Interviewer: The target is a Holliday junction resolvase from an unclassified Caudoviricetes virus, with the sequence MNGKGFEKLIKESCVLQGVDITRLFDAGSYVGGEQTGTGRRFTTKNICDFILFDEGKIVFVEAKHRKQSITFESITQRKGLQKKYEASSQGKLLDCGLLVWFGNVEQCWWVHVGALDELQFITGKKSFNAKDCMKLSEEHPALCMLVDQYVPTGKRAMKLDMKTFVFDC

The starting minibinder is NEEEEEKRKEEQRAKIDLLRELLEHFSQQPDMSPERKRKLLENIEAAAARSDADESEKEEMRRILKEHREKLERILSQ

Backbone model:
């Protein structure tokens, strides 16, 4: 499964569970009509890949697909996500995190934006992997969660349990 | 005390700016139908109502959301 396949899996899993999901496009990824190529129409950066809505909560999600590990430096929206999280009264209106697919273990991890500093601290590394997520989840289960995989009744294809983190973050 | 009041005003402004930013992102999404935009406005309204913002902040958020809802409904009535 590649990065586009992971995004499709996220969307399909949300639709199945009634979690409202919106894909955000970067400013340079849509051009329509006259003058849309100017910076005036796209003055704000995208904050993440998806926005999820369920039961009055807004969750900003950045999706990452990696074979084994992800570097902290490659999470370019990290500071922007932290700023939005703090402005939202720390998760009462809005929550922020990453969904990371680790291909070597075929696992999806929810990594709350508040977990990134702790992951850097406990690993002492420039990157983290699924084992690092597991260790953090044992100590801080609200900050890092394995997203369950299941086969819906009457279906053959695997889906993610998107409600694992949307309600409990 | 003046520092606490200033901090509260900055936090209120940050919440209102977040709402405006979110509404701007939705208005600029090229593949979003008007019905989808209406649903998103409803979701934002529900989330704002559940927030811990004080009543003056909630009233300002309600005014901004009402303005955008009315603009959307005018488009839909065409």
């Amino acid at each position: 499964m590649n990065g586009k396949g992971f995004e499709k899996l996220i969307k399909e899993s949300c639709v199945l569970q009634g979690v409202d999901i919106t894909r955000l496009f970067d400013a340079g990824s849509y051009v329509g009509g006259e003058q849309t190529g100017t910076g005036r129409r796209f003055t704000t950066k995208n904050i993440c890949d998806f926005i999820l809505f369920d039961e009055g909560k807004i969750v900003f999600v950045e999706a990452k697909h990696r074979k084994q590990s992800i570097t902290f430096e490659s999470i370019t929206q990290r500071k922007g996500l932290q700023k939005k999280y703090e402005a939202s009264s720390q998760g009462k209106l809005l929550d922020c995190g990453l969904l990371v697919w680790f291909g070597n273990v075929e696992q999806c991890w929810w990594v709350h934006v508040g977990a990134l500093d702790e992951l850097q601290f406990i690993t002492g590394k420039k990157s983290f992997n699924a084992k690092d997520c597991m260790k953090l989840s044992e100590e801080h289960p609200a900050l890092c969660m394995l997203v369950d995989q299941y086969v819906p009744t009457g279906k053959r294809a695997m889906k993610l349990d998107m409600k694992t983190f949307v309600f409990d973050c | 005390n003046e520092e606490e009041e200033e901090k509260r005003k900055e936090e209120q402004r940050a919440k209102i700016d977040l709402l405006r930013e979110l509404l701007e992102h939705f208005s600029q999404q090229p593949d979003m139908s008007p019905e989808r935009k209406r649903k998103l406005l409803e979701n934002i309204e529900a989330a704002a109502a559940r927030s811990d913002a004080d009543e003056s902040e909630k009233e300002e958020m309600r005014r901004i959301l009402k303005e955008h809802r009315e603009k959307l409904e005018r488009i839909l009535s065409q």

Designer: All structures and binding outcomes here are computed, not measured.

Interviewer: The first candidate edits the binder with H25→Y + D31→E + A47→Q. What happens?

Designer: Predicted binding is essentially unchanged. Neither version settles into a reliable position on the target, so there are no contacts to compare. The starting design remains the current lead.

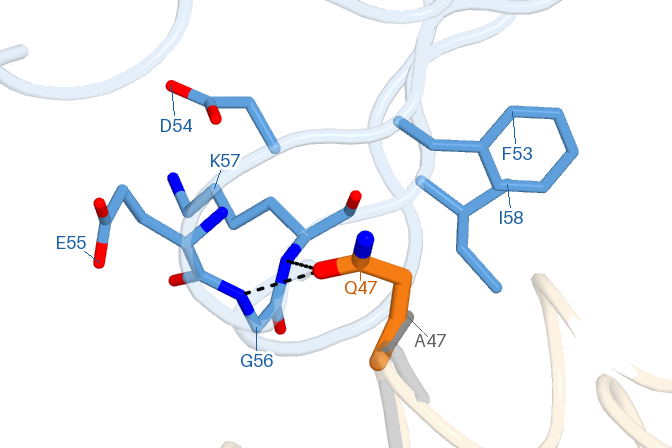
A47→Q near target F53, G56 and I58, with old side chains gray, new ones orange and target residues blue. Here and below, any dashes link polar atoms that lie close in one sampled model; some don't hold up in repeat predictions, and the text doesn't count them.

Interviewer: What about K15→R + H25→Y + D52→N?

Designer: Predicted binding is greatly improved, and this becomes the current lead. The binder now has a defined pose. In its first helix, R15 rests against target S88 and S89 and hydrogen bonds to S89, despite the positive target K92 nearby. Y25 lies against target L24 and hydrogen bonds to N46, using both ring and polar character. N52, in a loop, only grazes target K92. Tyrosine 25 was also in the previous candidate, so it is no guarantee of a pose.

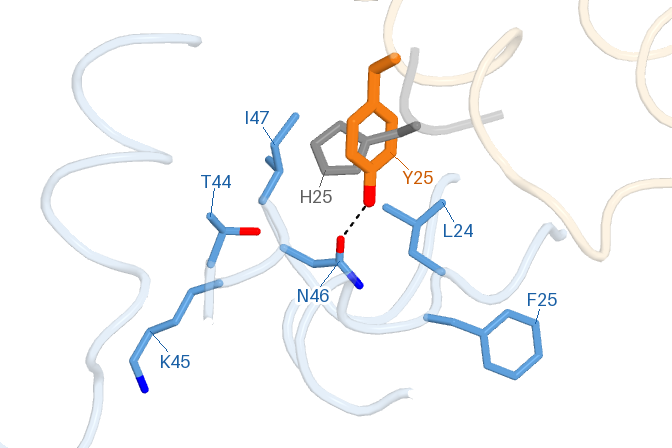
H25→Y beside target L24 and N46.

Interviewer: And N43→K, in the second helix?

Designer: That leaves predicted binding reduced, so N43 stays. The lysine replaces a hydrogen bond to target D20 with a salt bridge and still touches target F53. But the binder shifts: R15 loses its hydrogen bond to target S89, and L18 leaves target S88 and L93. Those losses may outweigh the new charge pair.

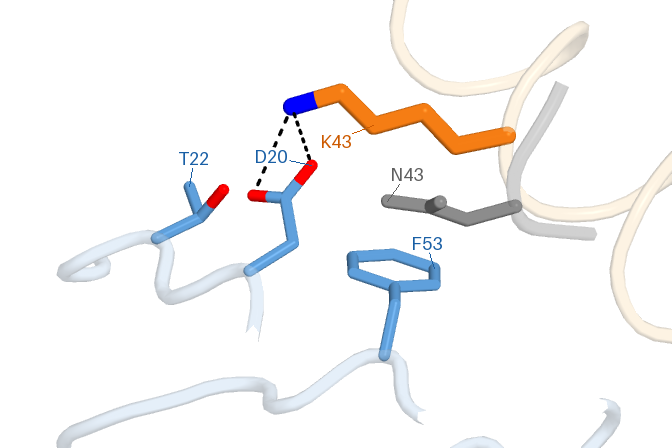
N43→K with target D20, T22 and F53.

Interviewer: How does A53→S fare?

Designer: Predicted binding is improved, and the current lead takes on S53. This loop position has no persistent contact with the target before or after, so contacts don't explain the gain.

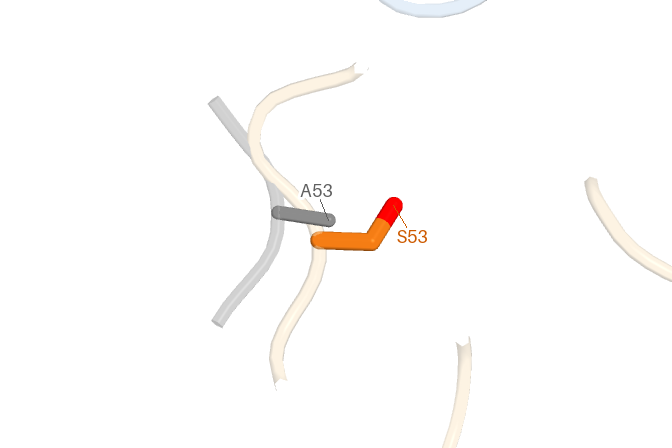
A53→S, with no target residue close enough to draw.

Interviewer: Next is P30→F + R36→Y + N43→W + I44→L.

Designer: Predicted binding is sharply reduced, and no dependable pose remains. In the second helix, R36 had a salt bridge to target D20 and hydrogen bonds to T22 and the I21 backbone, while N43 also bonded to D20. Aromatic rings probably serve that acidic spot poorly, though any of the four edits could contribute.

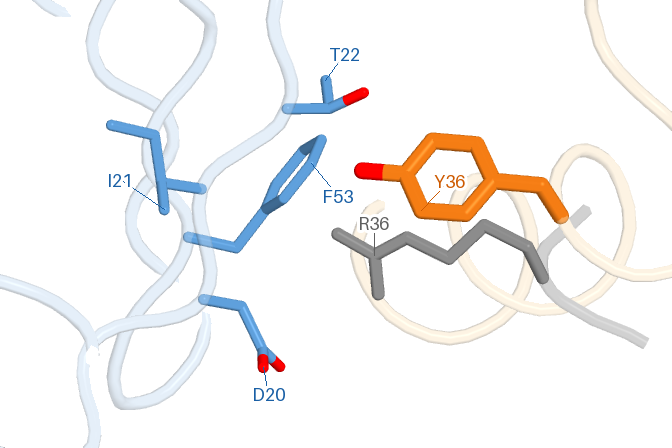
R36→Y near target D20, I21 and T22.

Interviewer: What comes of Q28→W + P30→F + I44→Y?

Designer: Again the pose is lost, with predicted binding heavily reduced. Q28 and P30 had no lasting target contacts, and I44 only brushed target F53 and I58, so lost contacts explain little. Three bulky rings, or the removal of a loop proline, might disturb the binder's shape.

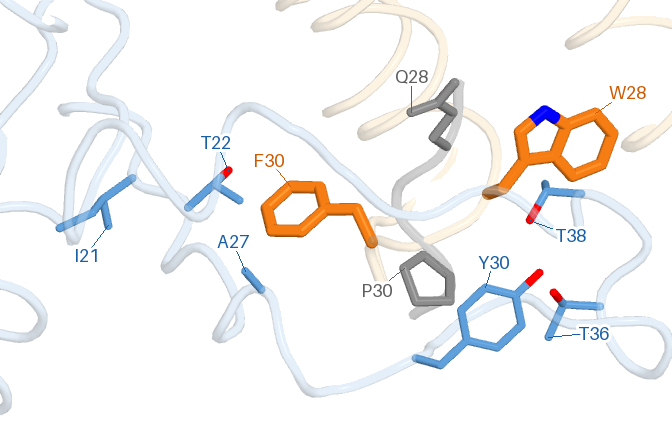
Q28→W + P30→F near target T22, A27 and Y30.

Interviewer: And L18→Q + Q28→Y + P30→W?

Designer: This brings a large reduction in predicted binding. L18, in the first helix, was nestled among target K84, A87, S88, L93 and L94. Glutamine bonds to the K84 backbone and touches Y85 and L94, but the binder moves and F26 leaves target F53. The two new rings find no steady partner. A polar side chain may suit leucine's partly greasy site poorly.

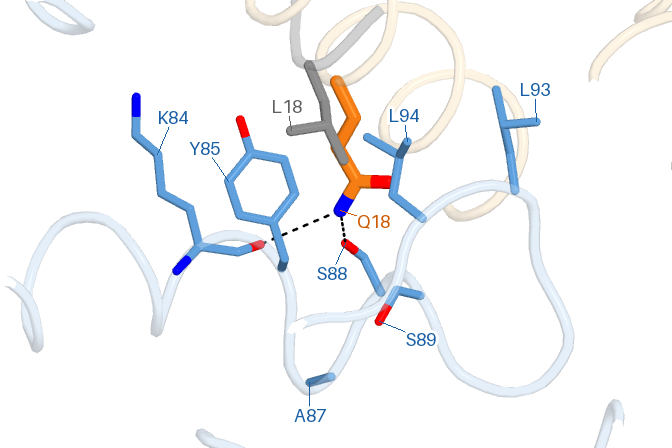
L18→Q among target K84, Y85, L93 and L94.

Interviewer: What does L18→F + Q28→M + D31→N do?

Designer: Predicted binding is strongly reduced here too. F18 meets target F60, Y85 and L94 in a shifted pose, and binder F26 again loses target F53. Loop residue 31 gives up its contact with target Y30, and M28 adds none. Taking both replacements of L18 together, I infer that leucine's shape matters as well as its greasiness, although neither is tested alone.

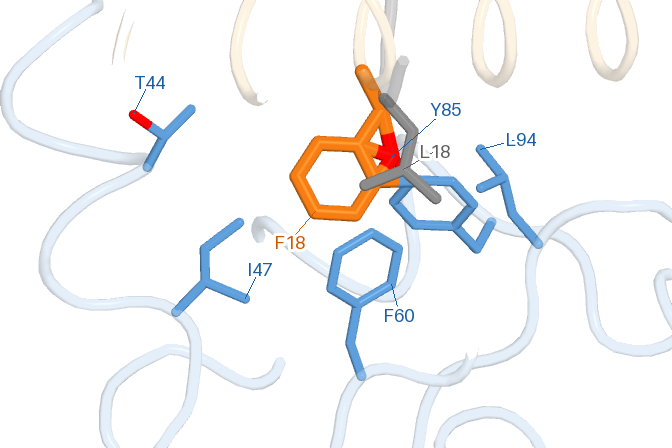
L18→F near target F60, Y85 and L94.

Interviewer: How about E21→H + Q29→E + A47→D?

Designer: Predicted binding is much reduced, with no trustworthy pose. E21, in the first helix, had a salt bridge to target K84, which histidine is unlikely to replace. A47, in the second, sat against target I58, an awkward neighbor for a charged aspartate. Q29 only skimmed target F25. Either of the first two losses could matter.

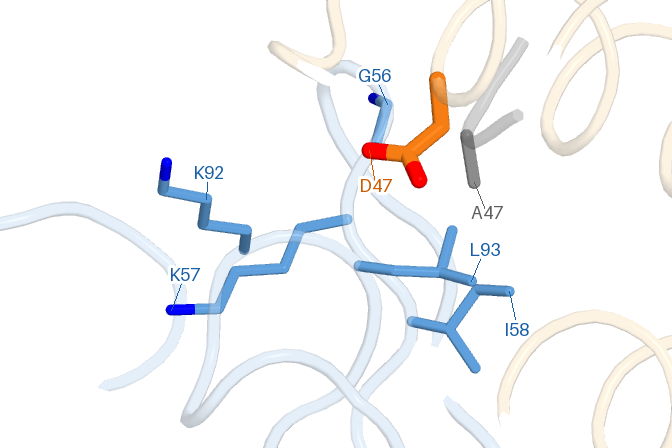
A47→D near target G56, I58 and L93.

Interviewer: And A47→Q by itself?

Designer: The result is greatly reduced predicted binding. Glutamine keeps alanine's contact with target I58, adds G56, and hydrogen bonds to the backbone of G56, K92 and L93. Yet binder F26 comes away from target F53. In this setting, the added bonds may cost nonpolar packing elsewhere.

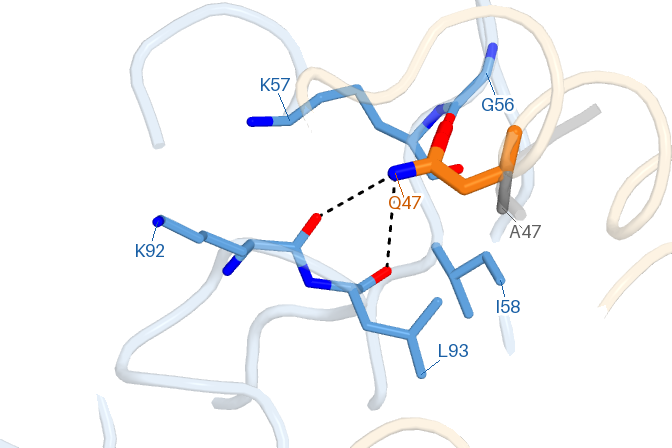
A47→Q with target G56, I58, K92 and L93.

Interviewer: What about R36→I?

Designer: Predicted binding is reduced. Isoleucine touches target T22 but cannot supply arginine's salt bridge or hydrogen bonds. Binder K39 picks up a salt bridge to target D20, apparently without making up the loss. The current lead keeps R36.

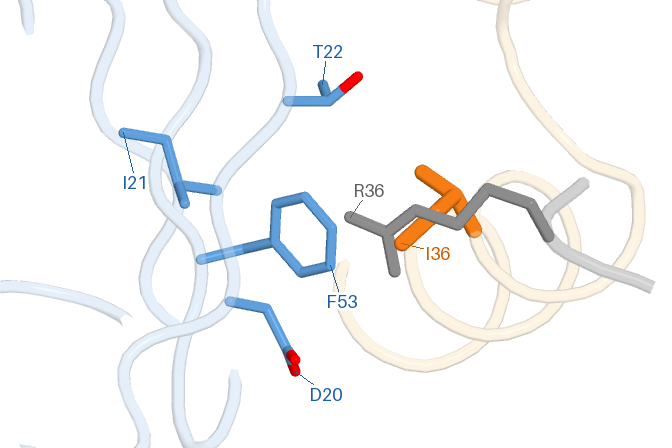
R36→I beside target D20, I21 and T22.

Interviewer: Then E11→S?

Designer: Predicted binding is about the same, and the edit is not kept. Both side chains only graze target S89 from the first helix, so little is at stake in this pose.

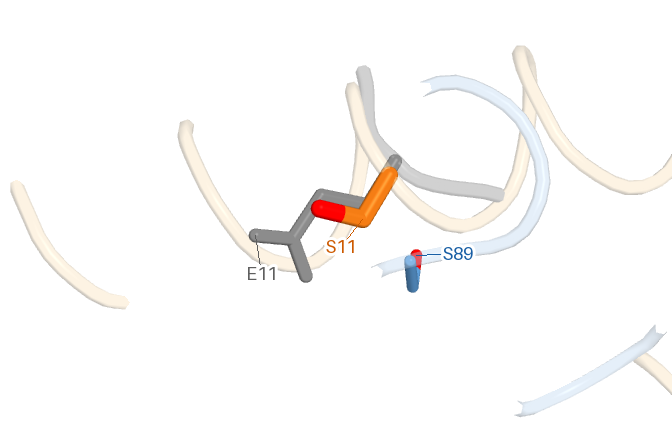
E11→S near target S89.

Interviewer: What happens with E10→R + D31→E + M32→Y?

Designer: Predicted binding is improved, giving a new current lead. In the loop, M32 barely reached target T22, whereas Y32 lies against T22 and F25 and hydrogen bonds to the R23 backbone. E31 moves from target Y30 to F25, and R10 comes just within reach of target E86. The binder also shifts, with R15 trading target S88 and S89 for A87 and L94, and A14 meeting target E86. Tyrosine's broader contact is a plausible contributor, but the three edits share the credit.

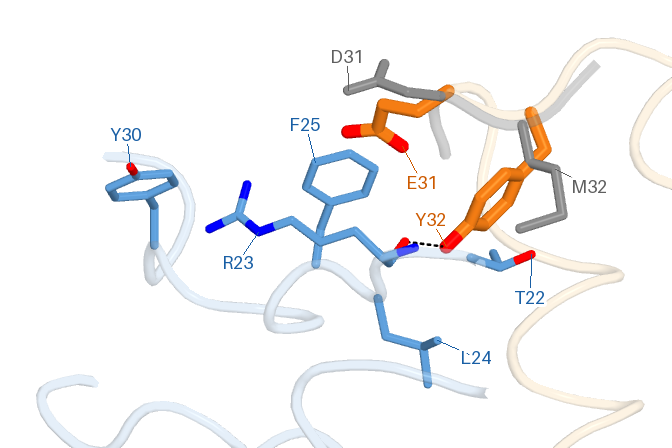
M32→Y + D31→E with target T22, R23 and F25.

Interviewer: And E21→K + Q29→D + E31→Y?

Designer: Predicted binding is markedly reduced. E21 now pairs with target K83 and rests on I47. Lysine reverses the charge, loses that salt bridge and hardly reaches I47. Y31 swaps target F25 for Y30, position 29 still just brushes target A27, and the shifted binder loses A14's contacts. Like the histidine candidate, this suggests that position 21 needs an acid.

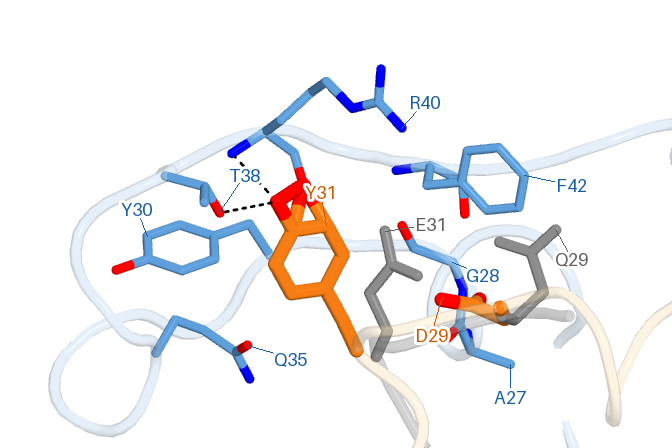
E31→Y + Q29→D near target A27 and Y30.

Interviewer: How does E11→D + Y32→D + A48→K do?

Designer: It gives a steep reduction in predicted binding. D32 keeps none of tyrosine's contacts. The shorter D11 loses target E86 and only grazes S89, while K48 loses alanine's faint touch on target L93. R15 slides back to target S88 and S89. These edits seem to undo the current lead's seating, so they are dropped.

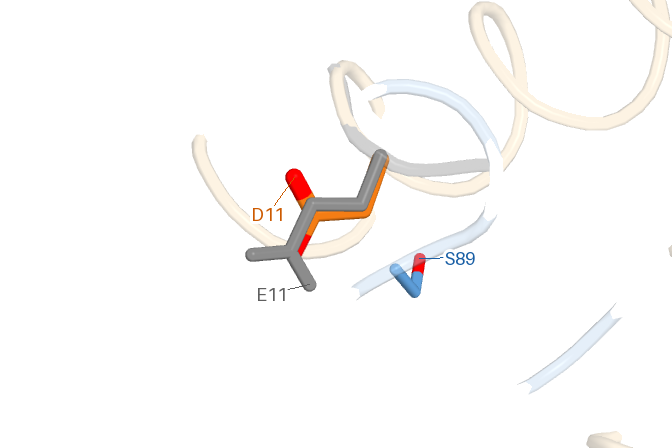
E11→D near target S89.

Interviewer: What about N43→K on the current lead?

Designer: This time predicted binding is improved, and K43 is carried forward. As before, a hydrogen bond to target D20 becomes a salt bridge, with F53 contact retained. Now, though, the pose holds, and binder L18, F26 and Q29 gain contacts with target A87, I51 and F25, respectively. The intervening edits probably let the binder accommodate the longer side chain.

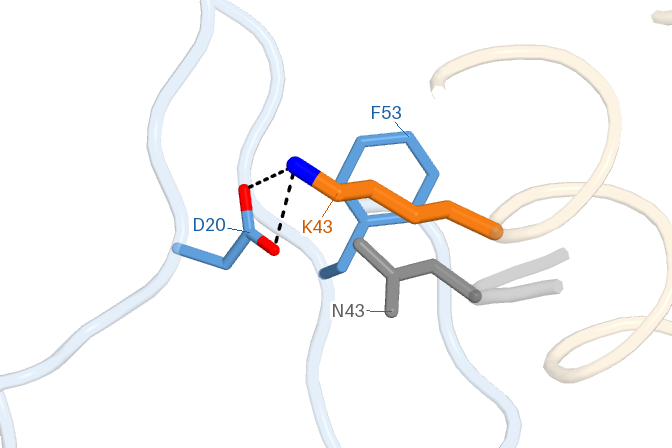
N43→K with target D20 and F53.

Interviewer: And K7→R + A47→Q + M61→Y + I64→V?

Designer: Improved predicted binding makes this the current lead. Where alanine touched target G56 and I58, Q47 extends across F53, D54, G56, K57 and I58, hydrogen bonding to the G56 and K57 backbone. Binder F26 gains target F53, the contact it lost with A47→Q alone, though it leaves I51, and Y32 leaves target T22. In the third helix, Y61 touches target L93 as methionine did. R7 and V64 have no steady contacts. Glutamine may fit better in this setting, but its share isn't isolated.

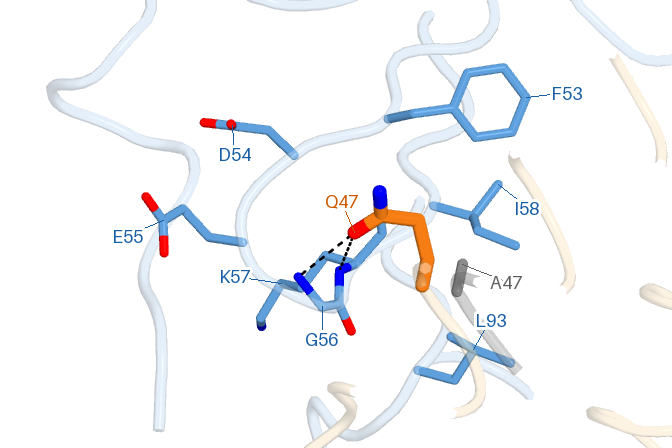
A47→Q with target F53, G56, K57 and I58.

Interviewer: Which design is best overall?

Designer: That last candidate, with a confidently modelled interface and predicted binding greatly improved over the start. Its sequence is NEEEEERRKREQRARIDLLRELLEYFSQQPEYSPERKRKLLEKIEAQAARSNSDESEKEEYRRVLKEHREKLERILSQ

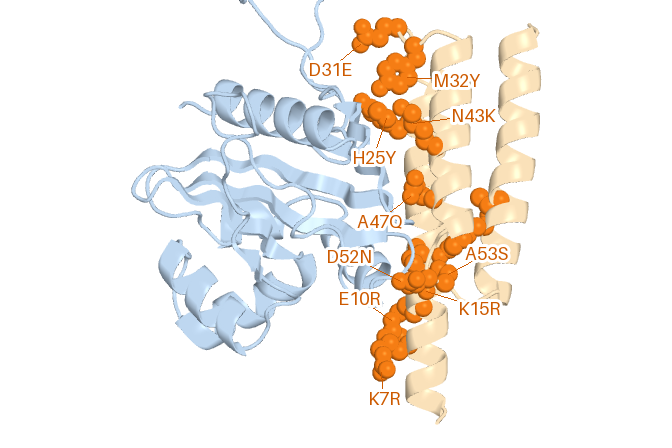
The final complex, with the target pale blue, the binder pale orange and side chains that differ from the start as orange spheres.

Interviewer: So what does this target want from a binder?

Designer: The predictions favor a nonpolar center with matched charges around it. On the binder's first helix, L18 sits among target F60, A87 and L94, and L22 against I47, I51 and F60. Aromatic Y25 and F26 cover target L24, with F26 also on F53. From the second helix, I44 meets target F53 and I58, while A48 joins S51 and Y61 around target L93.

Around these, they favor an acid at binder position 21 for target K83, arginine at 10 for target E86, and a long arginine at 15 along target A87 and L94. Lysine at 43, facing target D20, and glutamine at 47, bonding to the target backbone, are favored only in the later designs, so their value seems to depend on the pose.

They argue against isoleucine in place of R36. From combined edits, they also caution against replacing L18 or E21, putting aspartate at 32 or 47, and adding bulky rings at 28 and 30. Extra hydrogen bonds or salt bridges are not favored when existing packing is lost to make them.